# Fitting a nanobody to a PemK-like toxin

A site that mixes charged and oily side chains poses an awkward chemical problem. A binder gains by covering nonpolar surface, but it pays for any charge that it removes from water without supplying a partner. The target here, a PemK-like, MazF-like toxin of a type II toxin-antitoxin system from Actinomycetes, presented such a mixture: glutamates and lysine lay among methionines and leucines, across a helix and nearby strands and loops.

Target sequence: MPPKTNTDPVEGDVYRTSPDTSASGDVHGENKRICGVVELTRRSVLTLTRTTRPEKHARKLESAKNKQMGLTKAAWWTDVNQRPLSRSWLADPDRVEYLGRLPEPESTQLAEFWQMSKMLGRTNL

Starting nanobody (VHH) sequence: QLQLVESGGGLVQAGGSMRLSCAASRNVSSSIMGWHRQAPGKQRELVAKIWKEFAKYADSVKGRFTISRDNTKNTVYLQMNSLKVEDTAVYYCAATGPLGDNPYWGQGTQVTVSS

In silico complex, binder last:
Amino acid sequence: MPPKTNTDPVEGDVYRTSPDTSASGDVHGENKRICGVVELTRRSVLTLTRTTRPEKHARKLESAKNKQMGLTKAAWWTDVNQRPLSRSWLADPDRVEYLGRLPEPESTQLAEFWQMSKMLGRTNL
Amino acid sequence: QLQLVESGGGLVQAGGSMRLSCAASRNVSSSIMGWHRQAPGKQRELVAKIWKEFAKYADSVKGRFTISRDNTKNTVYLQMNSLKVEDTAVYYCAATGPLGDNPYWGQGTQVTVSS
Repeated sequence: MPPKTNTDPVEGDVYRTSPDTSASGDVHGENKRICGVVELTRRSVLTLTRTTRPEKHARKLESAKNKQMGLTKAAWWTDVNQRPLSRSWLADPDRVEYLGRLPEPESTQLAEFWQMSKMLGRTNL
Repeated sequence: QLQLVESGGGLVQAGGSMRLSCAASRNVSSSIMGWHRQAPGKQRELVAKIWKEFAKYADSVKGRFTISRDNTKNTVYLQMNSLKVEDTAVYYCAATGPLGDNPYWGQGTQVTVSS
């Protein structure tokens, strides 16, 4: 069972986290987002969002169910809602839950999905 | 931590060719690598970038410049053909950083194209 927090992530680590300002349309307790780490810096990580309802024309990558992470539905990684999370944010158990590391091949697929997003100029930060 | 060292610049006549090299201090085979340039009084602009075998080019260099990499040497190259005076600039090697910018930069190499 993964620890409740993880402040030293690598690419492919997955969190459930509170959104800061992007949750304006999500008023329920389900306003937390599932975020997968795609880049690391000294003070933060960049994540992409996993959703069961991707935007119609967004680039997306299929994401399988994963019982060990509590991901009970198939979904999609998208590059639309890119989320930088500070390492201090990752340490706050009231805001962030560590879900574990994506298994292969999905971990590699997510990393390559993001690299192609960057080649295509699809960064929003 | 990651160091990028450009080489190969210098003076060349218009119509000539030149090859730039960028040696990386760590394995960069999975990274997006790129070349940018900055002419006097202008902002730095992307020239070319490469990830795996996928390459993109600025419109102003398309058909004249070719980016390539040799992963066994951790080196990326820019082959510049049919050089024009307007290609005169300092050329910088870049590796992708967080959030889609290129925070790892080399120190640059001067390319001067004379008529």

All structures and outcomes described here were computed, and none was measured in an experiment. Residues are numbered sequentially along each chain, not by an antibody scheme.

In the starting model, the nanobody's first two binding loops, CDR1 and CDR2, met the target helix from Glu112 to Met119, while CDR3 reached target Glu39, Thr41, Leu46 and Leu125. Each trial made one or more replacements in the working design, the best nanobody so far, and was compared with it.

## Trial 1: Position 56

According to the prediction, the lysine 56 to isoleucine variant bound the target better than the starting design. Both side chains rested against target Met119 from CDR2, but isoleucine probably offered the methionine a more suitable, uncharged neighbour. Although binder Lys49 lost its hydrogen bond to the backbone of target Lys118, the replacement was kept.

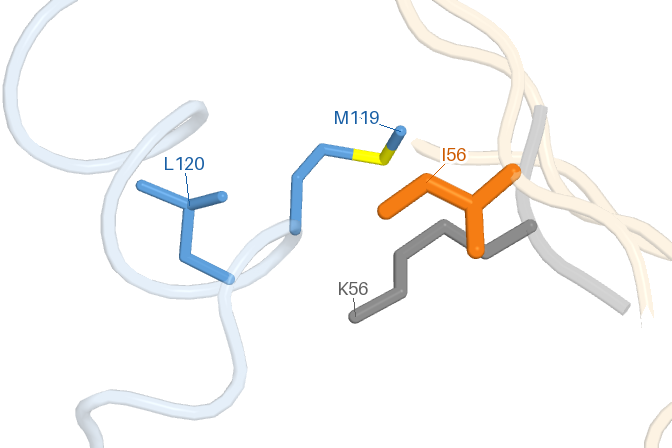
Lysine 56 to isoleucine beside target Met119 and Leu120, with the old side chain gray, the new one orange and target residues blue. These views use one predicted model apiece and draw its polar contacts as dashes; the text goes by what most predictions agree on, which may be fewer bonds.

## Trial 2: Positions 30, 96 and 99

Predicted binding after serine 30 to arginine, threonine 96 to methionine and leucine 99 to phenylalanine was stronger. In CDR1, Ser30 had only grazed target Gln115, whereas Arg30 formed a salt bridge with target Glu11. In CDR3, Met96 lay against target Lys118, where threonine had found no regular partner. Phe99 retained leucine's contacts with target Thr41 and Leu46 and added Ser44, Val45 and Leu125. Any of the longer or broader side chains could have helped, and all three were carried forward.

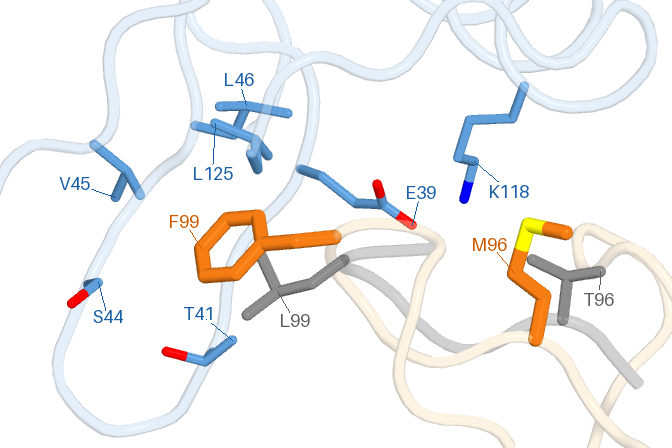
Leucine 99 to phenylalanine and threonine 96 to methionine, with target Thr41, Ser44, Val45, Leu46, Lys118 and Leu125.

## Trial 3: Position 51

Consider tryptophan 51 to arginine, which greatly worsened predicted binding. The CDR2 tryptophan had spread across Glu112, Gln115, Met116 and Met119 of the target helix, and the variant could not be placed reliably. A flexible, charged chain was presumably a poor substitute for that broad ring. Trp51 stayed.

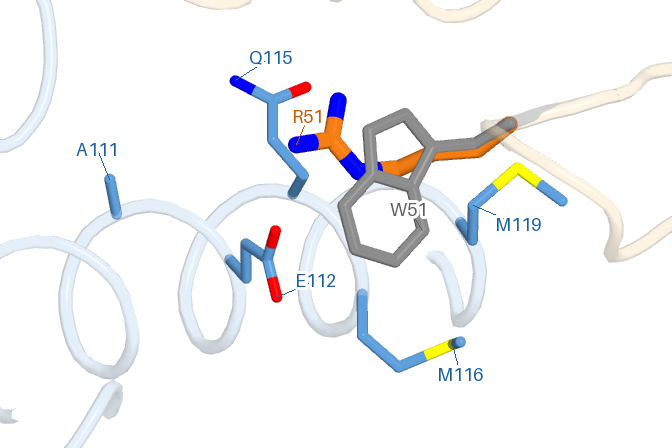
Tryptophan 51 to arginine, laid onto the earlier design's pose, with target Glu112, Gln115, Met116 and Met119.

## Trial 4: Positions 52 and 99

The model suggested that lysine 52 to serine with phenylalanine 99 to tyrosine left affinity lower than before. Ser52 gave up the CDR2 salt bridge to target Glu112. Tyr99 kept target Leu46 and Leu125, but traded Thr41, Ser44 and Val45 for Pro84 and a backbone hydrogen bond to Glu39. Either the missing charge or the shifted ring could have been responsible, and neither replacement was kept.

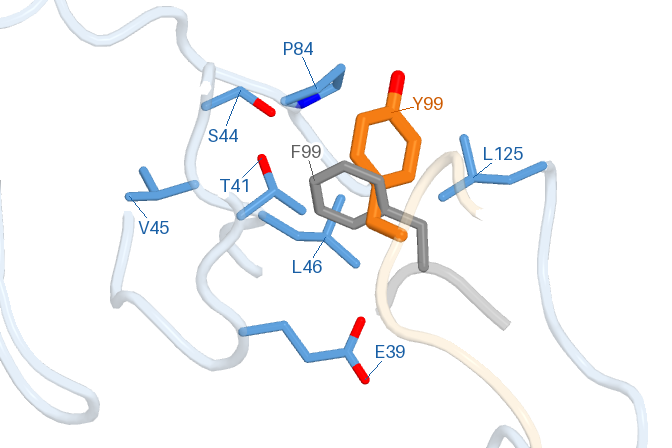
Phenylalanine 99 to tyrosine, with target Glu39, Thr41, Leu46, Pro84 and Leu125.

## Trial 5: Position 49

With lysine 49 to methionine, the modelled complex seemed far more loosely bound. Methionine still touched target Met119 from CDR2, but lacked the amino group that had donated a hydrogen bond to that residue's backbone. Since the two side chains are similar in size, lysine's charged tip appeared to be what mattered. Lys49 was retained.

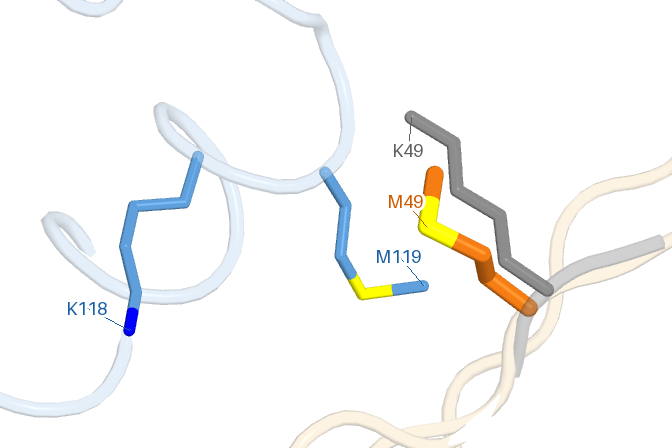
Lysine 49 to methionine beside target Lys118 and Met119.

## Trial 6: Position 96

The computed verdict on methionine 96 to tyrosine was a large loss of binding. Met96 had leaned on target Lys118, whereas tyrosine made no lasting contact. A pliable methionine may follow the hydrocarbon stem of a lysine more easily than a rigid ring can. The working design kept Met96.

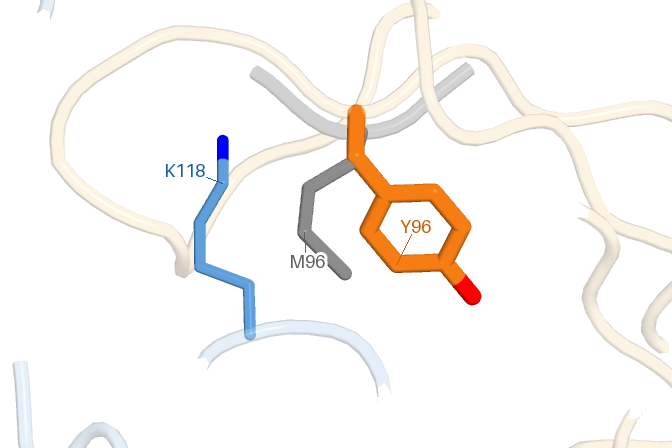
Methionine 96 to tyrosine beside target Lys118.

## Trial 7: Position 32

According to the prediction, the isoleucine 32 to tyrosine variant bound far worse than the working design. Ile32 in CDR1 had nestled against target Lys118 and Met119, and with tyrosine no dependable binding arrangement emerged. The ring may have been too large for that space, and the replacement was dropped.

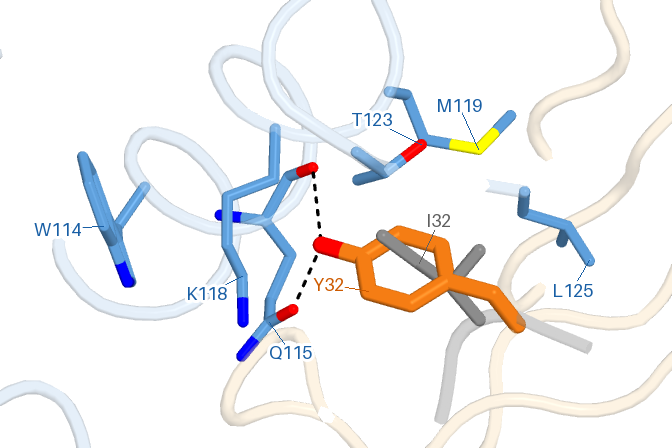
Isoleucine 32 to tyrosine, with target Trp114, Gln115, Lys118 and Met119.

## Trial 8: Positions 49 and 99

Computed binding after lysine 49 to glutamate and phenylalanine 99 to serine was much weaker, and the nanobody's placement became uncertain. Glutamate could not donate lysine's hydrogen bond to the backbone of target Met119, and serine was probably too small to cover the patch around target Leu46. Their effects could not be separated, and both were discarded.

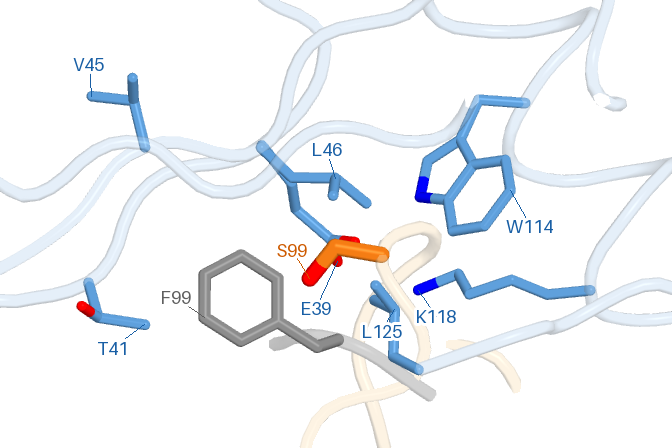
Phenylalanine 99 to serine, laid onto the earlier design's pose, with target Thr41, Val45, Leu46 and Leu125.

## Trial 9: Position 32

Consider isoleucine 32 to threonine, which sharply worsened modelled binding. Threonine, also branched but smaller and polar, stayed against target Met119 and lost Lys118. Together with the tyrosine result, this suggested a need for a closely fitted nonpolar side chain. Ile32 remained.

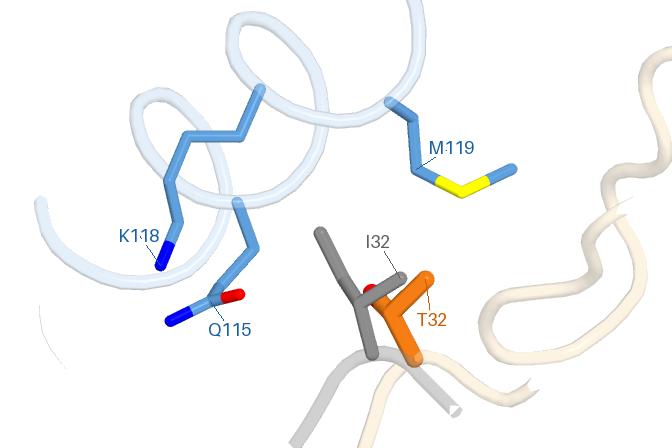
Isoleucine 32 to threonine, with target Gln115, Lys118 and Met119.

## Trial 10: Positions 51 and 97

The model suggested that tryptophan 51 to methionine with glycine 97 to isoleucine left affinity far lower. Met51 reached the same helix residues as tryptophan, while position 97 went from brushing target Glu39 and Lys118 to brushing Gln115 and Lys118. Binder Phe99 also lost contact with target Thr41 and Ser44. Thinner coverage of the helix or a disturbed CDR3 might explain the loss, and the pair was rejected.

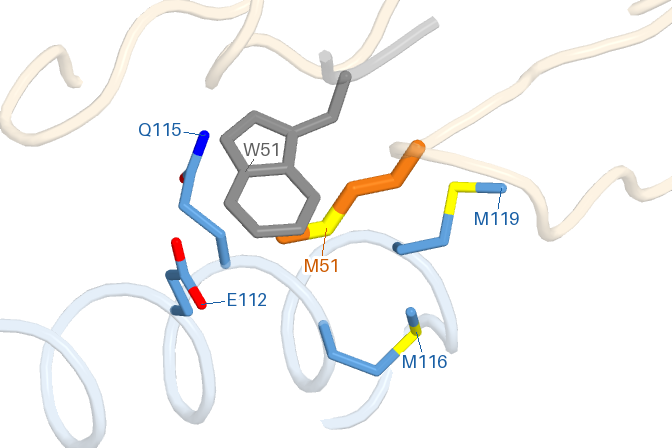
Tryptophan 51 to methionine, with target Glu112, Gln115, Met116 and Met119.

## Trial 11: Position 52

With lysine 52 to leucine, the predicted complex seemed more loosely bound. The salt bridge to target Glu112 disappeared, and leucine established nothing in its place. Because this replacement came alone, it supported the value of the charge pair more directly than trial 4 had. Lys52 stayed.

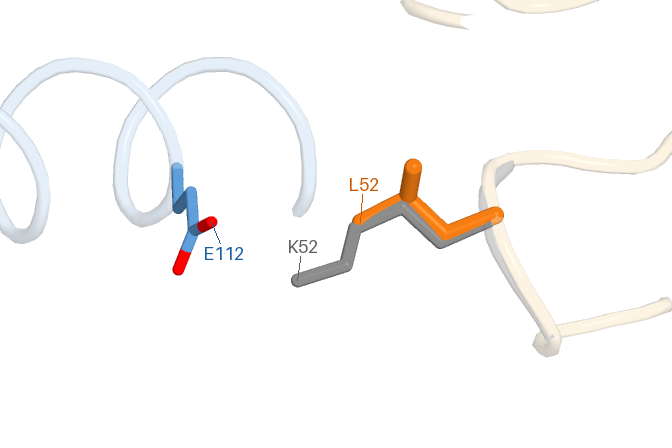
Lysine 52 to leucine beside target Glu112.

## Trial 12: Positions 30, 97 and 100

The binding prediction for arginine 30 to asparagine, glycine 97 to serine and glycine 100 to glutamine was a large loss, with no trustworthy placement on the target. Asparagine lacked the charge to pair with target Glu11. Both glycines had only skimmed the target near Lys118, but may have allowed CDR3 to bend as needed. The cause remained unresolved, and none was adopted.

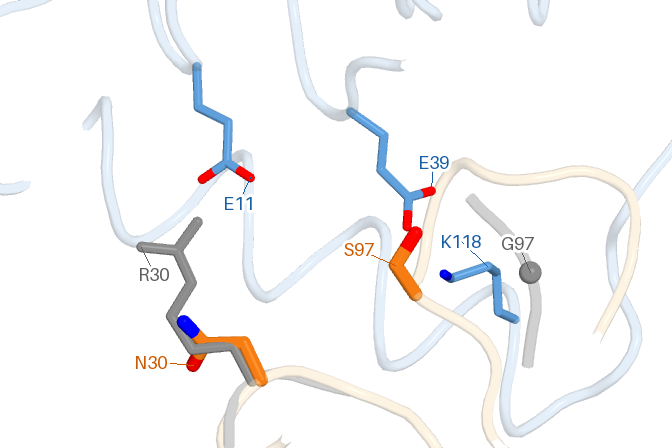
Arginine 30 to asparagine and glycine 97 to serine, laid onto the earlier design's pose, with target Glu11, Glu39 and Lys118.

## Trial 13: Positions 32, 99 and 101

According to the prediction, the variant combining isoleucine 32 to leucine, phenylalanine 99 to leucine and aspartate 101 to methionine bound far worse. Leu32 still met target Lys118 and Met119, and Met101 grazed target Thr41 where aspartate had had no stable contact. Leu99 exchanged target Thr41, Ser44 and Val45 for Trp114, Thr123 and a backbone hydrogen bond to Glu39. Losing the ring was one plausible cause among several. The working design was unchanged.

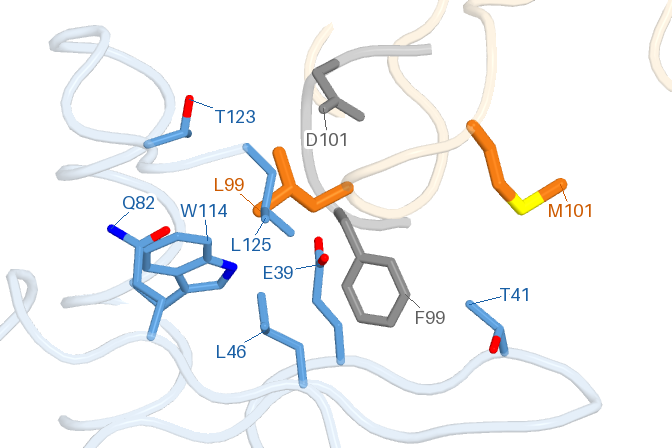
Phenylalanine 99 to leucine and aspartate 101 to methionine, with target Glu39, Thr41, Leu46, Trp114, Thr123 and Leu125.

## Trial 14: Position 100

Expected binding after glycine 100 to serine was about the same. A glancing contact with target Lys118 gave way to equally faint ones with Thr123 and Leu125. This CDR3 position seemed to tolerate a small side chain without profiting from it, and Gly100 was retained.

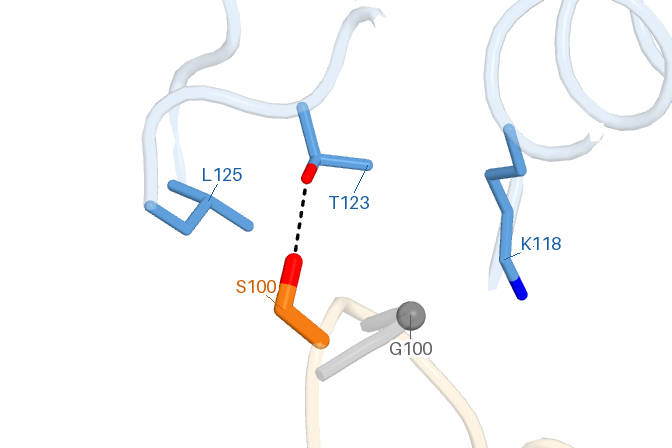
Glycine 100 to serine, with target Lys118, Thr123 and Leu125.

## Trial 15: Positions 98 and 101

Consider proline 98 to threonine with aspartate 101 to glutamate, which improved predicted binding. Pro98 had rested on target Thr41, whereas Thr98 only brushed Glu39, Leu40 and Thr41. Neither acid at position 101 engaged the target consistently, so these contacts did not explain the gain.

Both replacements entered the working design, in which binder Phe99 also lay against target Glu39 and Leu40 and made a backbone hydrogen bond to Glu39. CDR3 may have settled differently, though neither replacement could be credited alone.

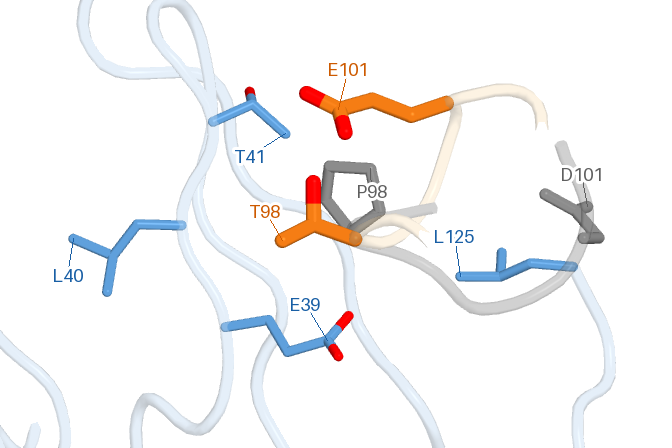
Proline 98 to threonine and aspartate 101 to glutamate, with target Glu39, Leu40, Thr41 and Leu125.

## Trial 16: Positions 32 and 99

The model suggested that isoleucine 32 to valine with phenylalanine 99 to tyrosine left affinity lower. The shorter Val32 kept target Met119 but lost Lys118. Tyr99 picked up target Pro84 but no longer lay against Glu39, Leu40, Thr41, Ser44 or Val45. A new backbone hydrogen bond from binder Gly97 to target Lys118 apparently did not compensate, and both replacements were set aside.

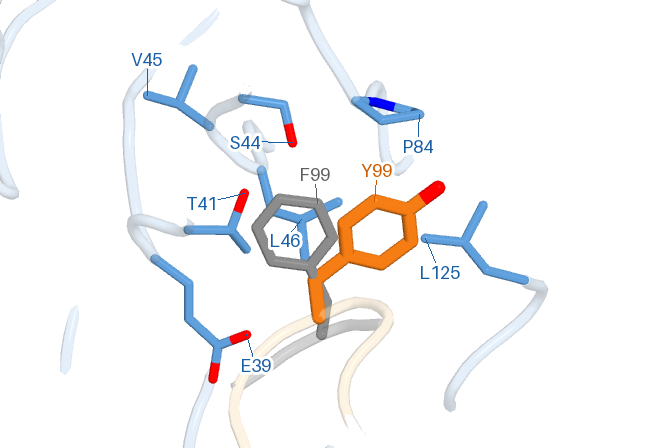
Phenylalanine 99 to tyrosine, with target Glu39, Thr41, Ser44, Val45, Leu46 and Pro84.

## Trial 17: Position 28

With valine 28 to isoleucine, the modelled complex seemed about as tightly bound. Neither CDR1 side chain held a contact with the target, so the extra carbon probably had little to act on. Binder Arg30 gained a backbone hydrogen bond to target Gln115 without evident benefit. Val28 stayed.

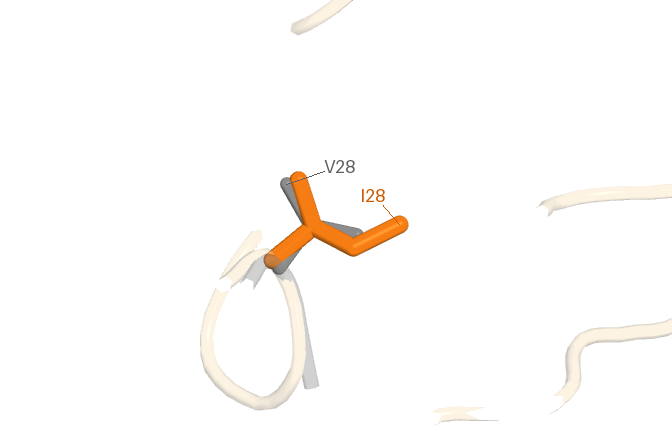
Valine 28 to isoleucine, with no target residue close enough to be drawn.

## Trial 18: Positions 50, 51 and 98

The computed verdict on isoleucine 50 to tryptophan, tryptophan 51 to tyrosine and threonine 98 to tyrosine was a large loss of binding. Despite their added bulk, positions 50 and 98 still only skimmed the target. Tyr51 kept target Gln115 and Met119 but lost Glu112 and Met116. Reduced coverage of the helix may have contributed, as may crowding by the other new rings. None was carried forward.

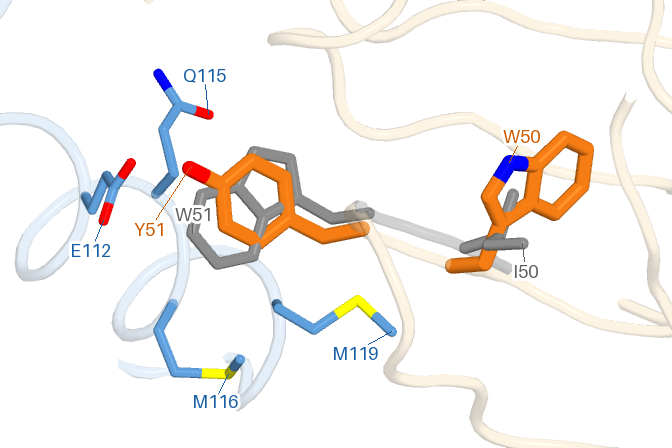
Tryptophan 51 to tyrosine and isoleucine 50 to tryptophan, with target Glu112, Gln115, Met116 and Met119.

## Trial 19: Positions 52 and 99

According to the prediction, the variant with lysine 52 to asparagine and phenylalanine 99 to valine bound worse. Asn52 lost the salt bridge to target Glu112. Val99 kept target Leu125 and the backbone hydrogen bond to Glu39, but left the patch around Leu46 for Trp114, Lys118 and Thr123. Either change could have outweighed the backbone hydrogen bond that binder Arg30 gained to target Gln115. Neither was kept.

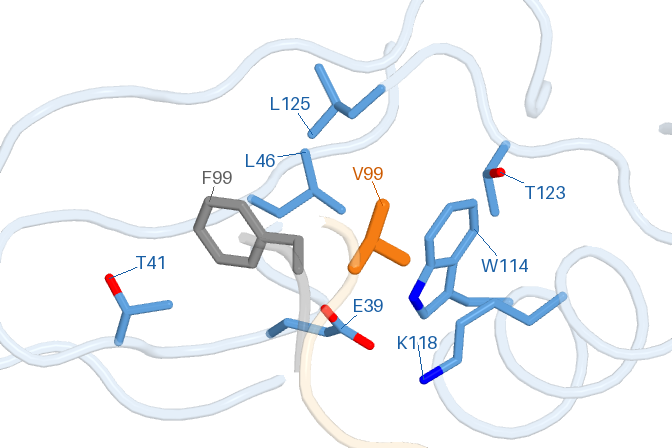
Phenylalanine 99 to valine, with target Glu39, Leu46, Trp114, Lys118, Thr123 and Leu125.

## The final design and what the target favored

The best design overall emerged from trial 15 and was predicted to bind far better than the start, with a confidently modelled interface. Its new residues were Arg30, Ile56, Met96, Thr98, Phe99 and Glu101.

Final sequence: QLQLVESGGGLVQAGGSMRLSCAASRNVSRSIMGWHRQAPGKQRELVAKIWKEFAIYADSVKGRFTISRDNTKNTVYLQMNSLKVEDTAVYYCAAMGTFGENPYWGQGTQVTVSS

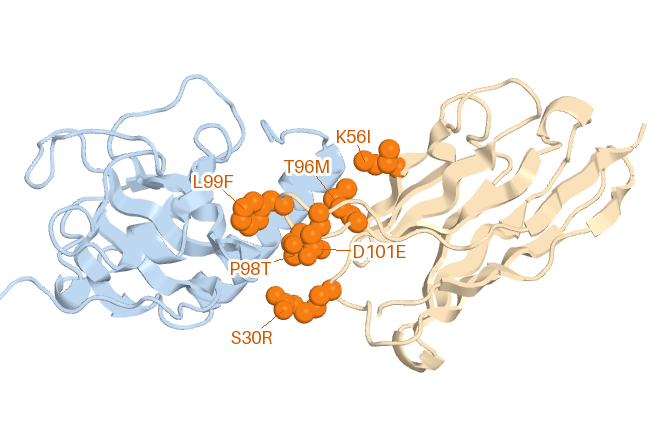
The whole final complex, with the target pale blue, the binder pale orange and side chains that differ from the start as orange spheres.

Along the target helix, the predictions favored closely fitted nonpolar side chains. The binder's broad Trp51 spanned target Glu112, Gln115, Met116 and Met119, its Ile32 and flexible Met96 met target Lys118, and its Ile32 and Ile56 lay against target Met119. Binder Phe54 covered target Met116 but was never varied. On the strands around target Leu46, phenylalanine was the preferred residue at binder position 99, although it was only ever changed alongside other positions.

The predictions also favored positive side chains with specific partners: binder Lys49 for the backbone of target Met119, Lys52 for target Glu112 and, less certainly, Arg30 for target Glu11. Binder Thr98 and Glu101 were favored as a pair, for unclear reasons. The models argued against removing those lysines' charges, giving up the tryptophan ring, putting tyrosine at position 96, or making position 32 bulky or polar.